# Fitting a helical minibinder to Imm1

How can a small protein cover a nonpolar surface that has charged groups around its edge? This site on the bacterial immunity protein Imm1 mixes aliphatic and aromatic side chains with lysine, aspartate and glutamate. A binder has to shield the former from water without burying the latter unpartnered.

The target sequence is: MDNKKIVDKIVLCGSNAYEKKYYFNKDFDKIPEQVKEDLHIMCVLFTEEVGGIFLIAFDEDGIPIIQTDSDENDFYYDEVSAGLLVKEVQKNKRELFEALTLYYRVFILKEDPAKILAEVEGTRDE

The starting binder, 94 residues long, is: MTLAELPPGDLERLLARAAQPGPPTDEDAKRLGRVAVAAYQELARRPEASQETVDDAAIVIFFIPYARLTGSRRLFVDLVREADRLLRIARRLQ

Predicted structure:
Amino acid sequence: MDNKKIVDKIVLCGSNAYEKKYYFNKDFDKIPEQVKEDLHIMCVLFTEEVGGIFLIAFDEDGIPIIQTDSDENDFYYDEVSAGLLVKEVQKNKRELFEALTLYYRVFILKEDPAKILAEVEGTRDE
Amino acid sequence: MTLAELPPGDLERLLARAAQPGPPTDEDAKRLGRVAVAAYQELARRPEASQETVDDAAIVIFFIPYARLTGSRRLFVDLVREADRLLRIARRLQ
């Protein structure tokens, strides 16, 4: 991201396999509890499979971005496998990420929910 | 979907469905959507409704597709209960 008008990324949650810690940003506490549990499991399962650090953050438009990292001395960390698993998560969690974008737009960007709901209804054919 | 446009019996059928086992269906998700949007729109236009209550209704709507796709019974029931609570508040403000 190199657009100077956009604020720094806000982290939603993440898992650190080196410290065996999970982080969840309390500014997102109104997310339903079952969804927060799903996020927790997803993050921990990722780092149990490939190790390292796994974060979910938002870009400037509220699109969730997965970030992975590893210690320089972690010679067992397979960056290719991690990248493939990231793509799999993005594919399998599309609906979750879309809901998180709507949450971000309303609660972080302070967009009017009425405009967002009109956009969704206007693009759906039933 | 306004509160006046909400089909009669939608809330009752939704509550009955939430009391039964099984994952939410497409029809369950559409009915929940109608109830939640009707509640949201009434709450959003009333100055006496708190912003927190309006926000609660938006949150229900945002997560319906995820509940439908995952088949999460627990999430579906929680969203239905919240929609019921919010619709009752909306009706009292009419």

Every structure and outcome here reflects a computed picture of the interface, and none comes from a laboratory measurement. Each variant is built from the best design so far, called the incumbent, and compared with it. Replacements are always in the binder.

## Around the target's Lys30–Pro32 loop

What happens when a ring on helix 3 grows, as in Phe63Trp? The replacement is computed to be unfavorable, and the starting design remains the incumbent. Phenylalanine lies against the target's Ile31, Pro32, Val35 and Ala99. Tryptophan keeps these partners and adds Tyr103, while binder Ala58 reaches target Pro113. The contacts alone do not explain the setback, though the larger ring may fit this nonpolar patch less comfortably.

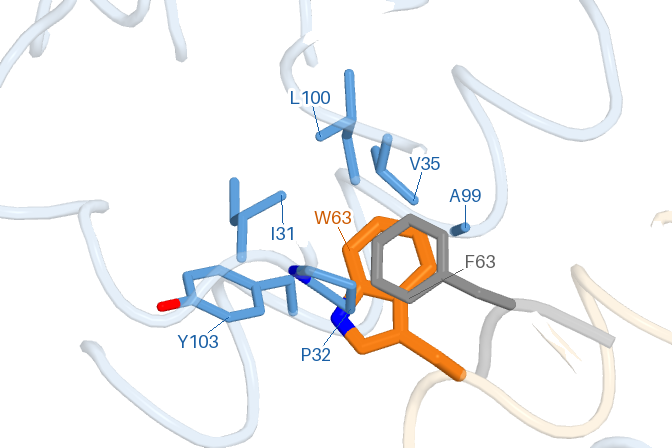
Phe63Trp, with the old side chain in gray, the new one in orange, and the target's Ile31, Pro32, Val35, Ala99, Leu100 and Tyr103 in blue. Each close-up shows one of several predicted models, with close polar atoms joined by dashes; a bond that most other predictions lack is treated as absent in the text.

How does Asp78Tyr, on helix 4, fare? It is computed to be favorable and is carried forward. The aspartate has no lasting contact with the target, whereas tyrosine rests on the target's Pro32. Aromatic faces pair well with proline rings, which plausibly accounts for the gain. The improvement comes despite the loss of a salt bridge between binder Glu52 and target Lys30.

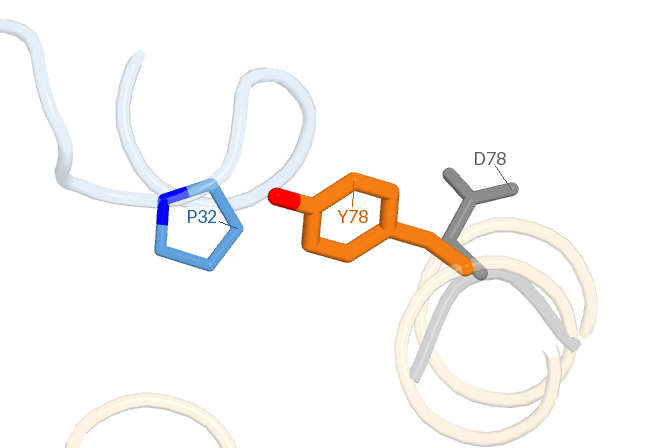
Asp78Tyr beside the target's Pro32.

What does removing a charge from helix 3 with Glu52Ala do? The computed effect is neutral, so the incumbent keeps its glutamate. In this background Glu52 only grazes the target's Lys30, and alanine does the same, so there seems little to lose. Binder Tyr78 also picks up target Gln34, with no evident benefit.

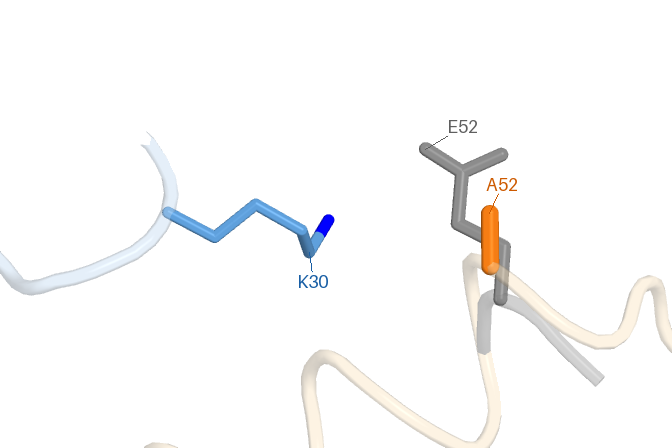
Glu52Ala near the target's Lys30.

And if Tyr66Phe/Leu75Val trims helices 3 and 4 together? This pair is computed to be strongly unfavorable and is dropped. Phe66 still meets the target's Val35, Asp38 and Leu96, but lacks the hydroxyl that hydrogen-bonds to Asp38. Val75 keeps the target's Gln34 and Val35 but no longer reaches Pro32. Farther away, binder Tyr40 loses both its packing and its backbone hydrogen bond with target Ala114. Any of these losses could matter, and the two replacements cannot be judged separately.

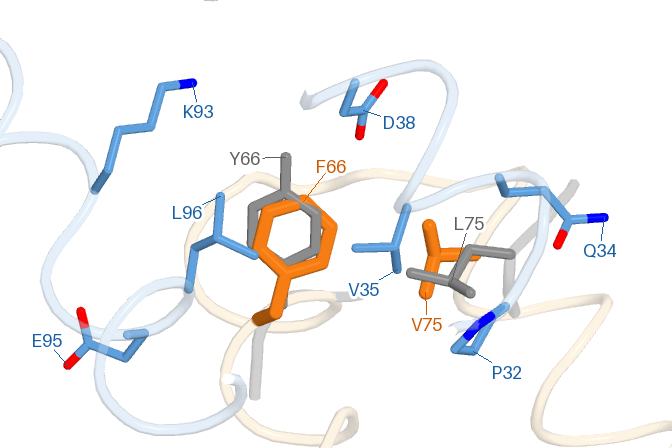
Tyr66Phe/Leu75Val among target residues including Pro32, Gln34, Val35, Asp38 and Leu96.

## A binder loop outside the interface

What follows from Pro7Asp, near the binder's N-terminus? The variant is computed to be unfavorable, and proline stays. Neither side chain makes a persistent contact with the target, so the interface offers no explanation. Proline restricts backbone motion, and an effect on the binder's own shape is one possibility.

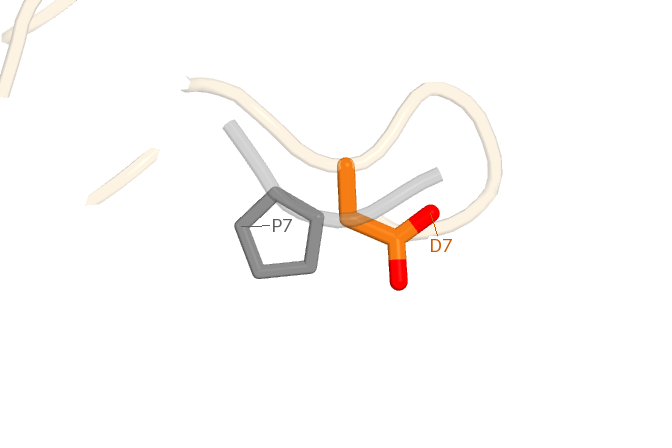
Pro7Asp, with no target residue near enough to be drawn.

## The nonpolar face and its charged rim

How does the site respond to Phe62Trp on helix 3? The change is computed to be neutral and is not kept. Both rings contact the target's Leu102, Tyr103 and Val106, and tryptophan extends to Phe107. Binder Val37 also gains target Leu117, and binder Tyr66 gains target Glu95. Touching more of the target does not by itself improve a design.

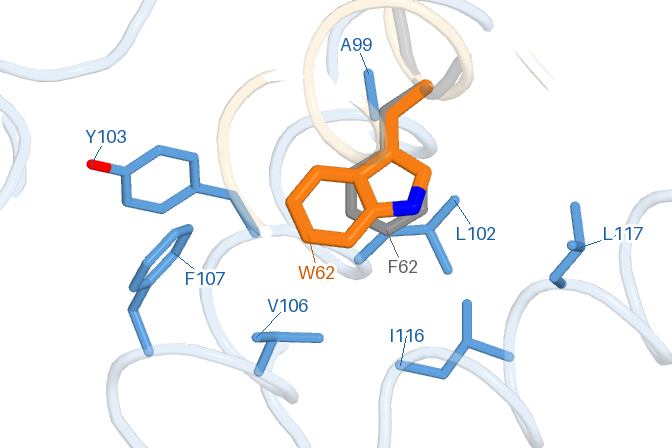
Phe62Trp facing target residues including Leu102, Tyr103, Val106 and Phe107.

What about Ile59Tyr, one turn earlier on the same helix? Computed to be favorable, this variant becomes the incumbent. Isoleucine touches the target's Lys30, Pro32, Tyr103 and Phe107, while tyrosine lies against Tyr103 and Val106.

The surroundings adjust too. Binder Glu52 regains its salt bridge with target Lys30, binder Ala58 meets target Pro113, and binder Asp55 moves from target Phe107 to Val106. The binder's Tyr40 and Phe63 lose packing with the target's Ala114 and Ile31, respectively. The benefit may come from this rearrangement as much as from the ring itself.

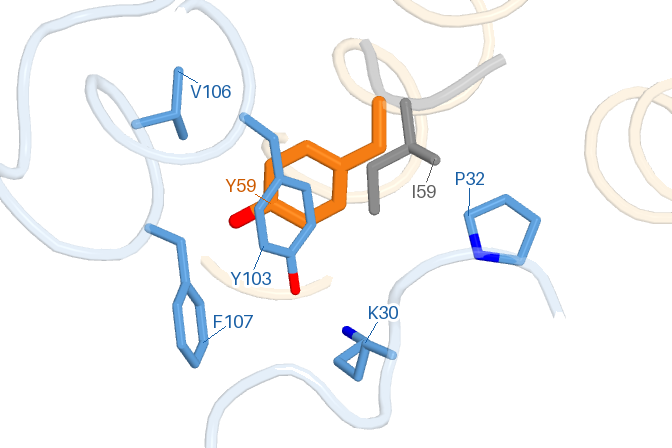
Ile59Tyr with the target's Lys30, Pro32, Tyr103, Val106 and Phe107.

What is the effect of Asp56Gly/Leu75Lys? It is computed to be highly unfavorable, leaving the incumbent in place. Beforehand, Asp56 forms a salt bridge with target Lys30, and Leu75 covers the target's Pro32, Gln34 and Val35. The variant cannot be placed reliably on the target, so its contacts are unknown. Glycine removes a charge partner and may loosen helix 3, while lysine brings a charge toward a largely nonpolar patch. Either or both could be responsible.

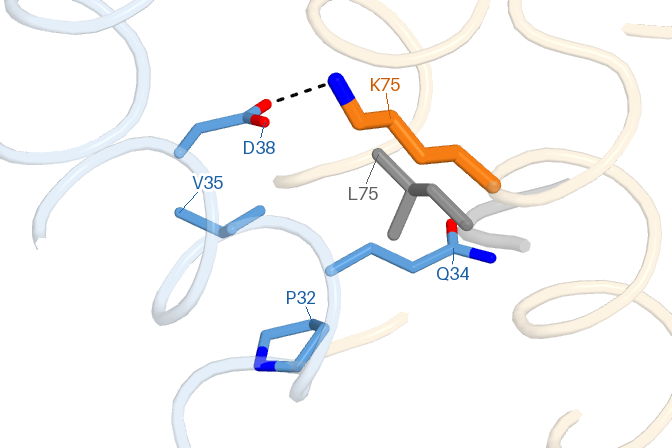
Leu75Lys with the target's Pro32, Gln34, Val35 and Asp38.

How does a polar side chain fare on helix 3 in Leu69Asn? The outcome is computed to be neutral, and leucine is retained. Both residues lie against the target's Glu95. That charged neighbor probably remains partly in water, which could explain why an amide and a hydrocarbon serve about equally.

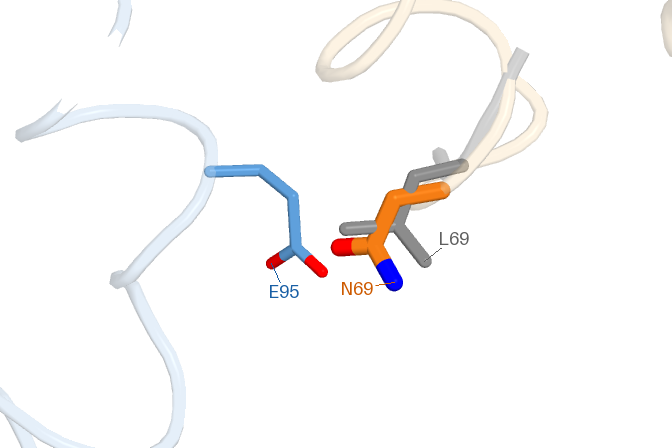
Leu69Asn next to the target's Glu95.

Where does Tyr40Phe/Leu75Tyr, on helices 2 and 4, leave the design? The combination is computed to be unfavorable by a wide margin and is set aside. Phe40 packs against the target's Pro113, Ala114 and Leu117, but cannot make tyrosine's hydrogen bond to the Ala114 backbone. Tyr75 holds the target's Gln34 and Val35 while losing Pro32. Nearby, binder Tyr66 leaves target Val35 and binder Phe63 gains target Leu100. The missing hydroxyl and crowding by the new ring are both possible causes.

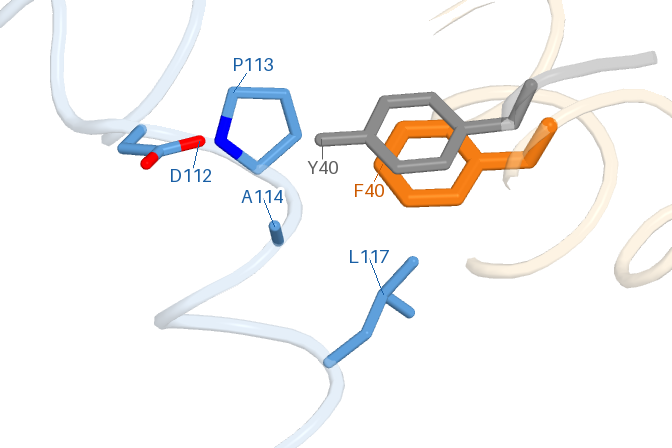
Tyr40Phe beside the target's Asp112, Pro113, Ala114 and Leu117.

What if two side chains shrink, as in Phe63Val/Arg74Ala? The result is computed to be very unfavorable, so neither replacement is kept. In the incumbent, Phe63 spans the target's Pro32, Val35, Ala99 and Tyr103, but valine reaches only Pro32. Ala74 gives up arginine's salt bridge with target Glu37 and merely brushes Gln34.

The binder also shifts. Its Tyr40 loses target Leu117 and the hydrogen bond to Ala114, which binder Val37 now touches. Binder Asp55 leaves target Val106 and, along with binder Ala58, meets target Phe107. An underfilled nonpolar patch is a reasonable suspect, although the pair does not isolate it.

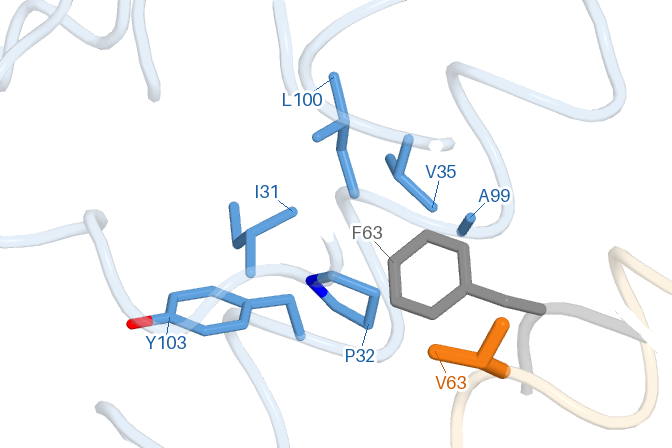
Phe63Val among target residues including Pro32, Val35, Ala99 and Tyr103.

What comes of exchanging two rings for branched chains in Tyr59Ile/Phe62Val? This variant is computed to be favorable and takes over as the incumbent. Ile59 returns to the target's Lys30, Pro32 and Phe107, keeping Tyr103 and leaving Val106. Val62 retains the target's Leu102, Tyr103 and Val106 but gives up Ile116 and Leu117.

The binder settles differently, with its Val37 on target Ala114 and its Asp55 on target Lys30 and Phe107. Binder Tyr40 loses target Leu117 and the Ala114 hydrogen bond, and binder Glu52 loses its salt bridge. Because position 59 is restored, only Val62 distinguishes this design from the earlier, lower-ranked Asp78Tyr incumbent. That comparison points to valine, perhaps because a smaller side chain lets helix 3 seat better.

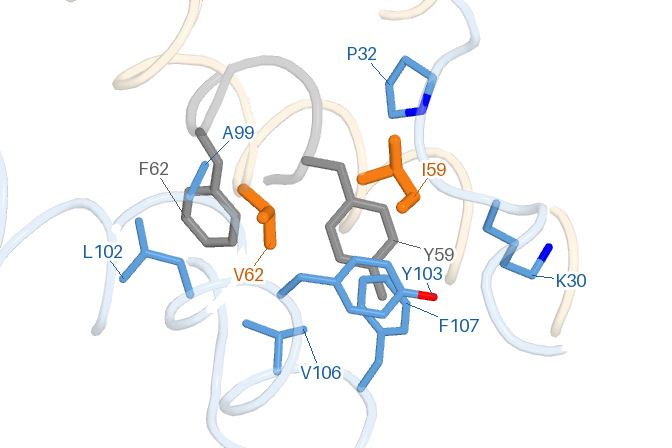
Tyr59Ile/Phe62Val with target residues including Lys30, Pro32, Leu102, Tyr103, Val106 and Phe107.

How does Ile59Asn behave in this setting? It is computed to be neutral, and isoleucine stays. Asparagine loses the target's Pro32 and Tyr103, keeps Lys30 and Phe107, and adds a hydrogen bond to the Lys30 backbone. The polar interaction may roughly repay the lost packing.

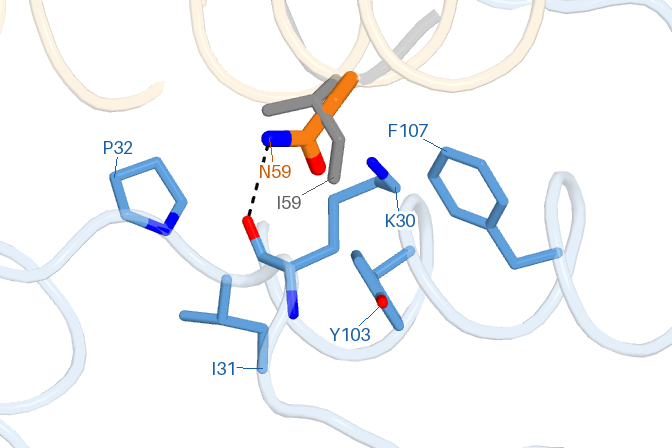
Ile59Asn with the target's Lys30, Ile31, Pro32, Tyr103 and Phe107.

And Ile59Ser/Leu75Ile? The computed outcome is again neutral, with no change of incumbent. Serine also hydrogen-bonds to the target's Lys30 backbone, though of isoleucine's packing partners it keeps only Phe107. Ile75 loses the target's Pro32 and just skims Gln34, Val35 and Asp38. Meanwhile, binder Thr70 reaches target Glu95, and binder Arg74 gains a hydrogen bond to the target's Gln34 backbone and a salt bridge with Asp38. These additions may offset the thinner packing.

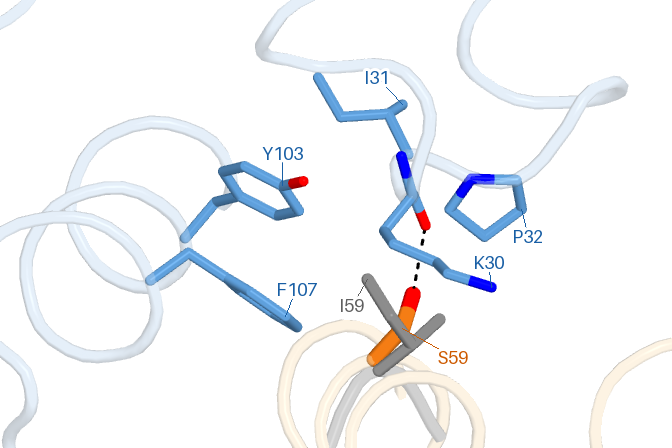
Ile59Ser near the target's Lys30, Ile31, Pro32, Tyr103 and Phe107.

## Along the target's helices

What do two new rings on helix 3 bring in Asp55Tyr/Ile61Trp? Together they are computed to be strongly unfavorable, and the incumbent stands. Position 55 trades the target's Lys30 and Phe107 for Val106. Trp61 leaves target Pro113, keeps Leu117, and gains Ile116, Val120 and a backbone hydrogen bond with Arg124.

Binder Glu52 recovers its salt bridge, and binder Val37 moves from target Ala114 to Leu117. However, the binder's Ala58 and Val62 lose the target's Phe107 and Val106, respectively. The added bulk may disturb the close fit of helix 3, but neither ring can be singled out.

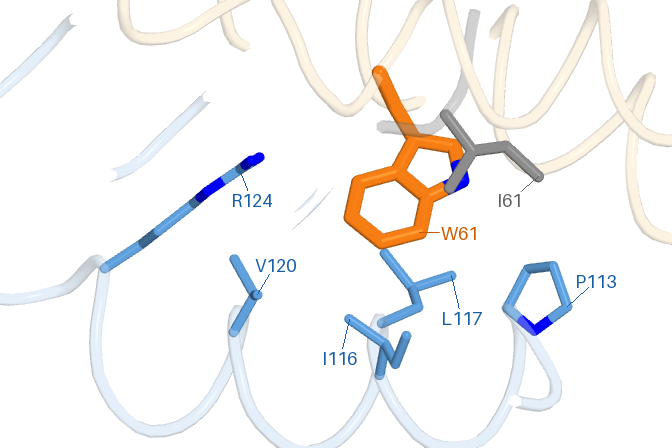
Ile61Trp with the target's Pro113, Ile116, Leu117, Val120 and Arg124.

How do the conservative replacements Gln41Asn/Arg74Lys compare with the incumbent? They are computed to be neutral and are not adopted. On helix 2, either amide makes only glancing contact with target Ala114. Lys74 stays against target Gln34 but lacks arginine's salt bridge to Glu37, and binder Tyr78 loses target Gln34. The salt bridge therefore appears dispensable in this background.

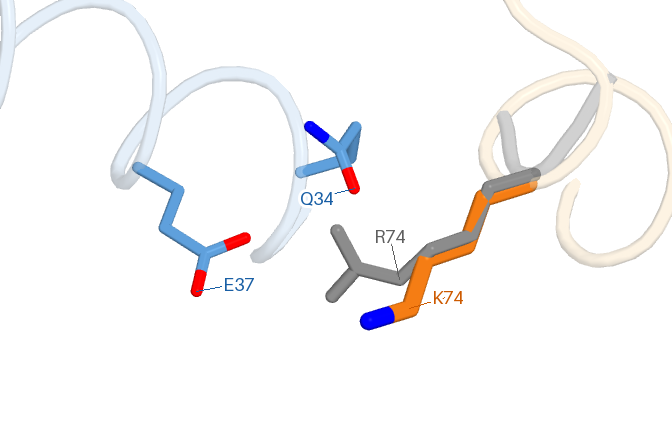
Arg74Lys beside the target's Gln34 and Glu37.

What does one extra carbon do in Val62Ile? The replacement is computed to be neutral, so valine remains. Isoleucine keeps the target's Leu102, Tyr103 and Val106 and adds Phe107. The patch seems to accept either branched side chain.

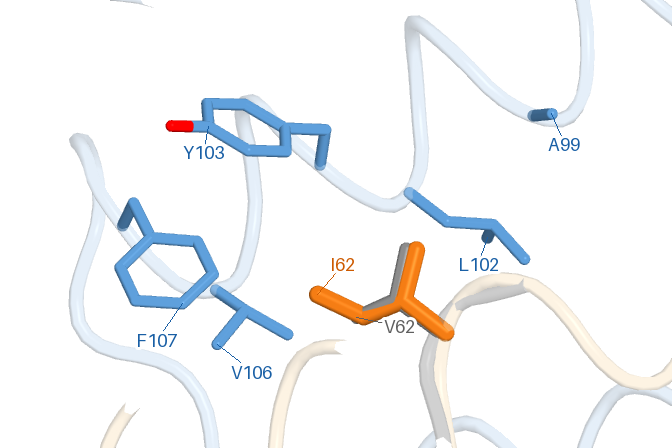
Val62Ile facing the target's Ala99, Leu102, Tyr103, Val106 and Phe107.

## The whole interface

The best design overall comes from the Tyr59Ile/Phe62Val variant and differs from the start by Phe62Val/Asp78Tyr. It is computed to be far more favorable than the starting binder, and its interface is predicted with confidence.

Its sequence is: MTLAELPPGDLERLLARAAQPGPPTDEDAKRLGRVAVAAYQELARRPEASQETVDDAAIVIVFIPYARLTGSRRLFVYLVREADRLLRIARRLQ

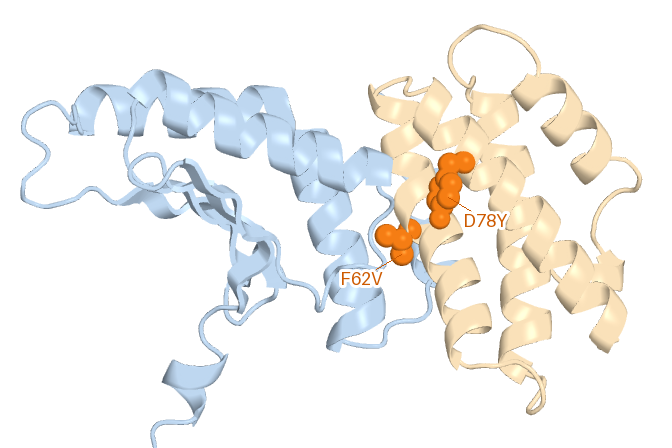
The final complex, with the target in pale blue, the binder in pale orange, and the side chains from Phe62Val/Asp78Tyr as orange spheres.

The predictions favor a binder whose helix 3 carries most of the interface with carefully sized side chains. Phenylalanine at 63 covers the target's Ile31, Pro32, Val35, Ala99 and Tyr103, and valine or isoleucine at 62 suits the target's Leu102, Tyr103 and Val106. Position 59 accepts either nonpolar packing or a small polar group that can bond to the target's Lys30 backbone. Binder Ala58, Ile61 and Pro65, with Val37 and Tyr40 from helix 2, extend the contact across the target from Phe107 to Val120.

On helix 4, the predictions favor tyrosine at 78 against the target's Pro32, with leucine retained beside it at 75. Binder Tyr66, which hydrogen-bonds to target Asp38, also seems worth keeping, although the evidence at 66 and 75 comes only from paired replacements. Binder positions 41, 52, 69 and 74 show some latitude.

The changes to avoid are tryptophan at 63, aspartate at 7, and large rings at 55 and 61 together. The predictions also disfavor shrinking 63 and 74 at once, as well as the pairs that put valine, lysine or tyrosine at 75. For this target, they favor a close nonpolar fit with polar partners at the rim over sheer side-chain bulk.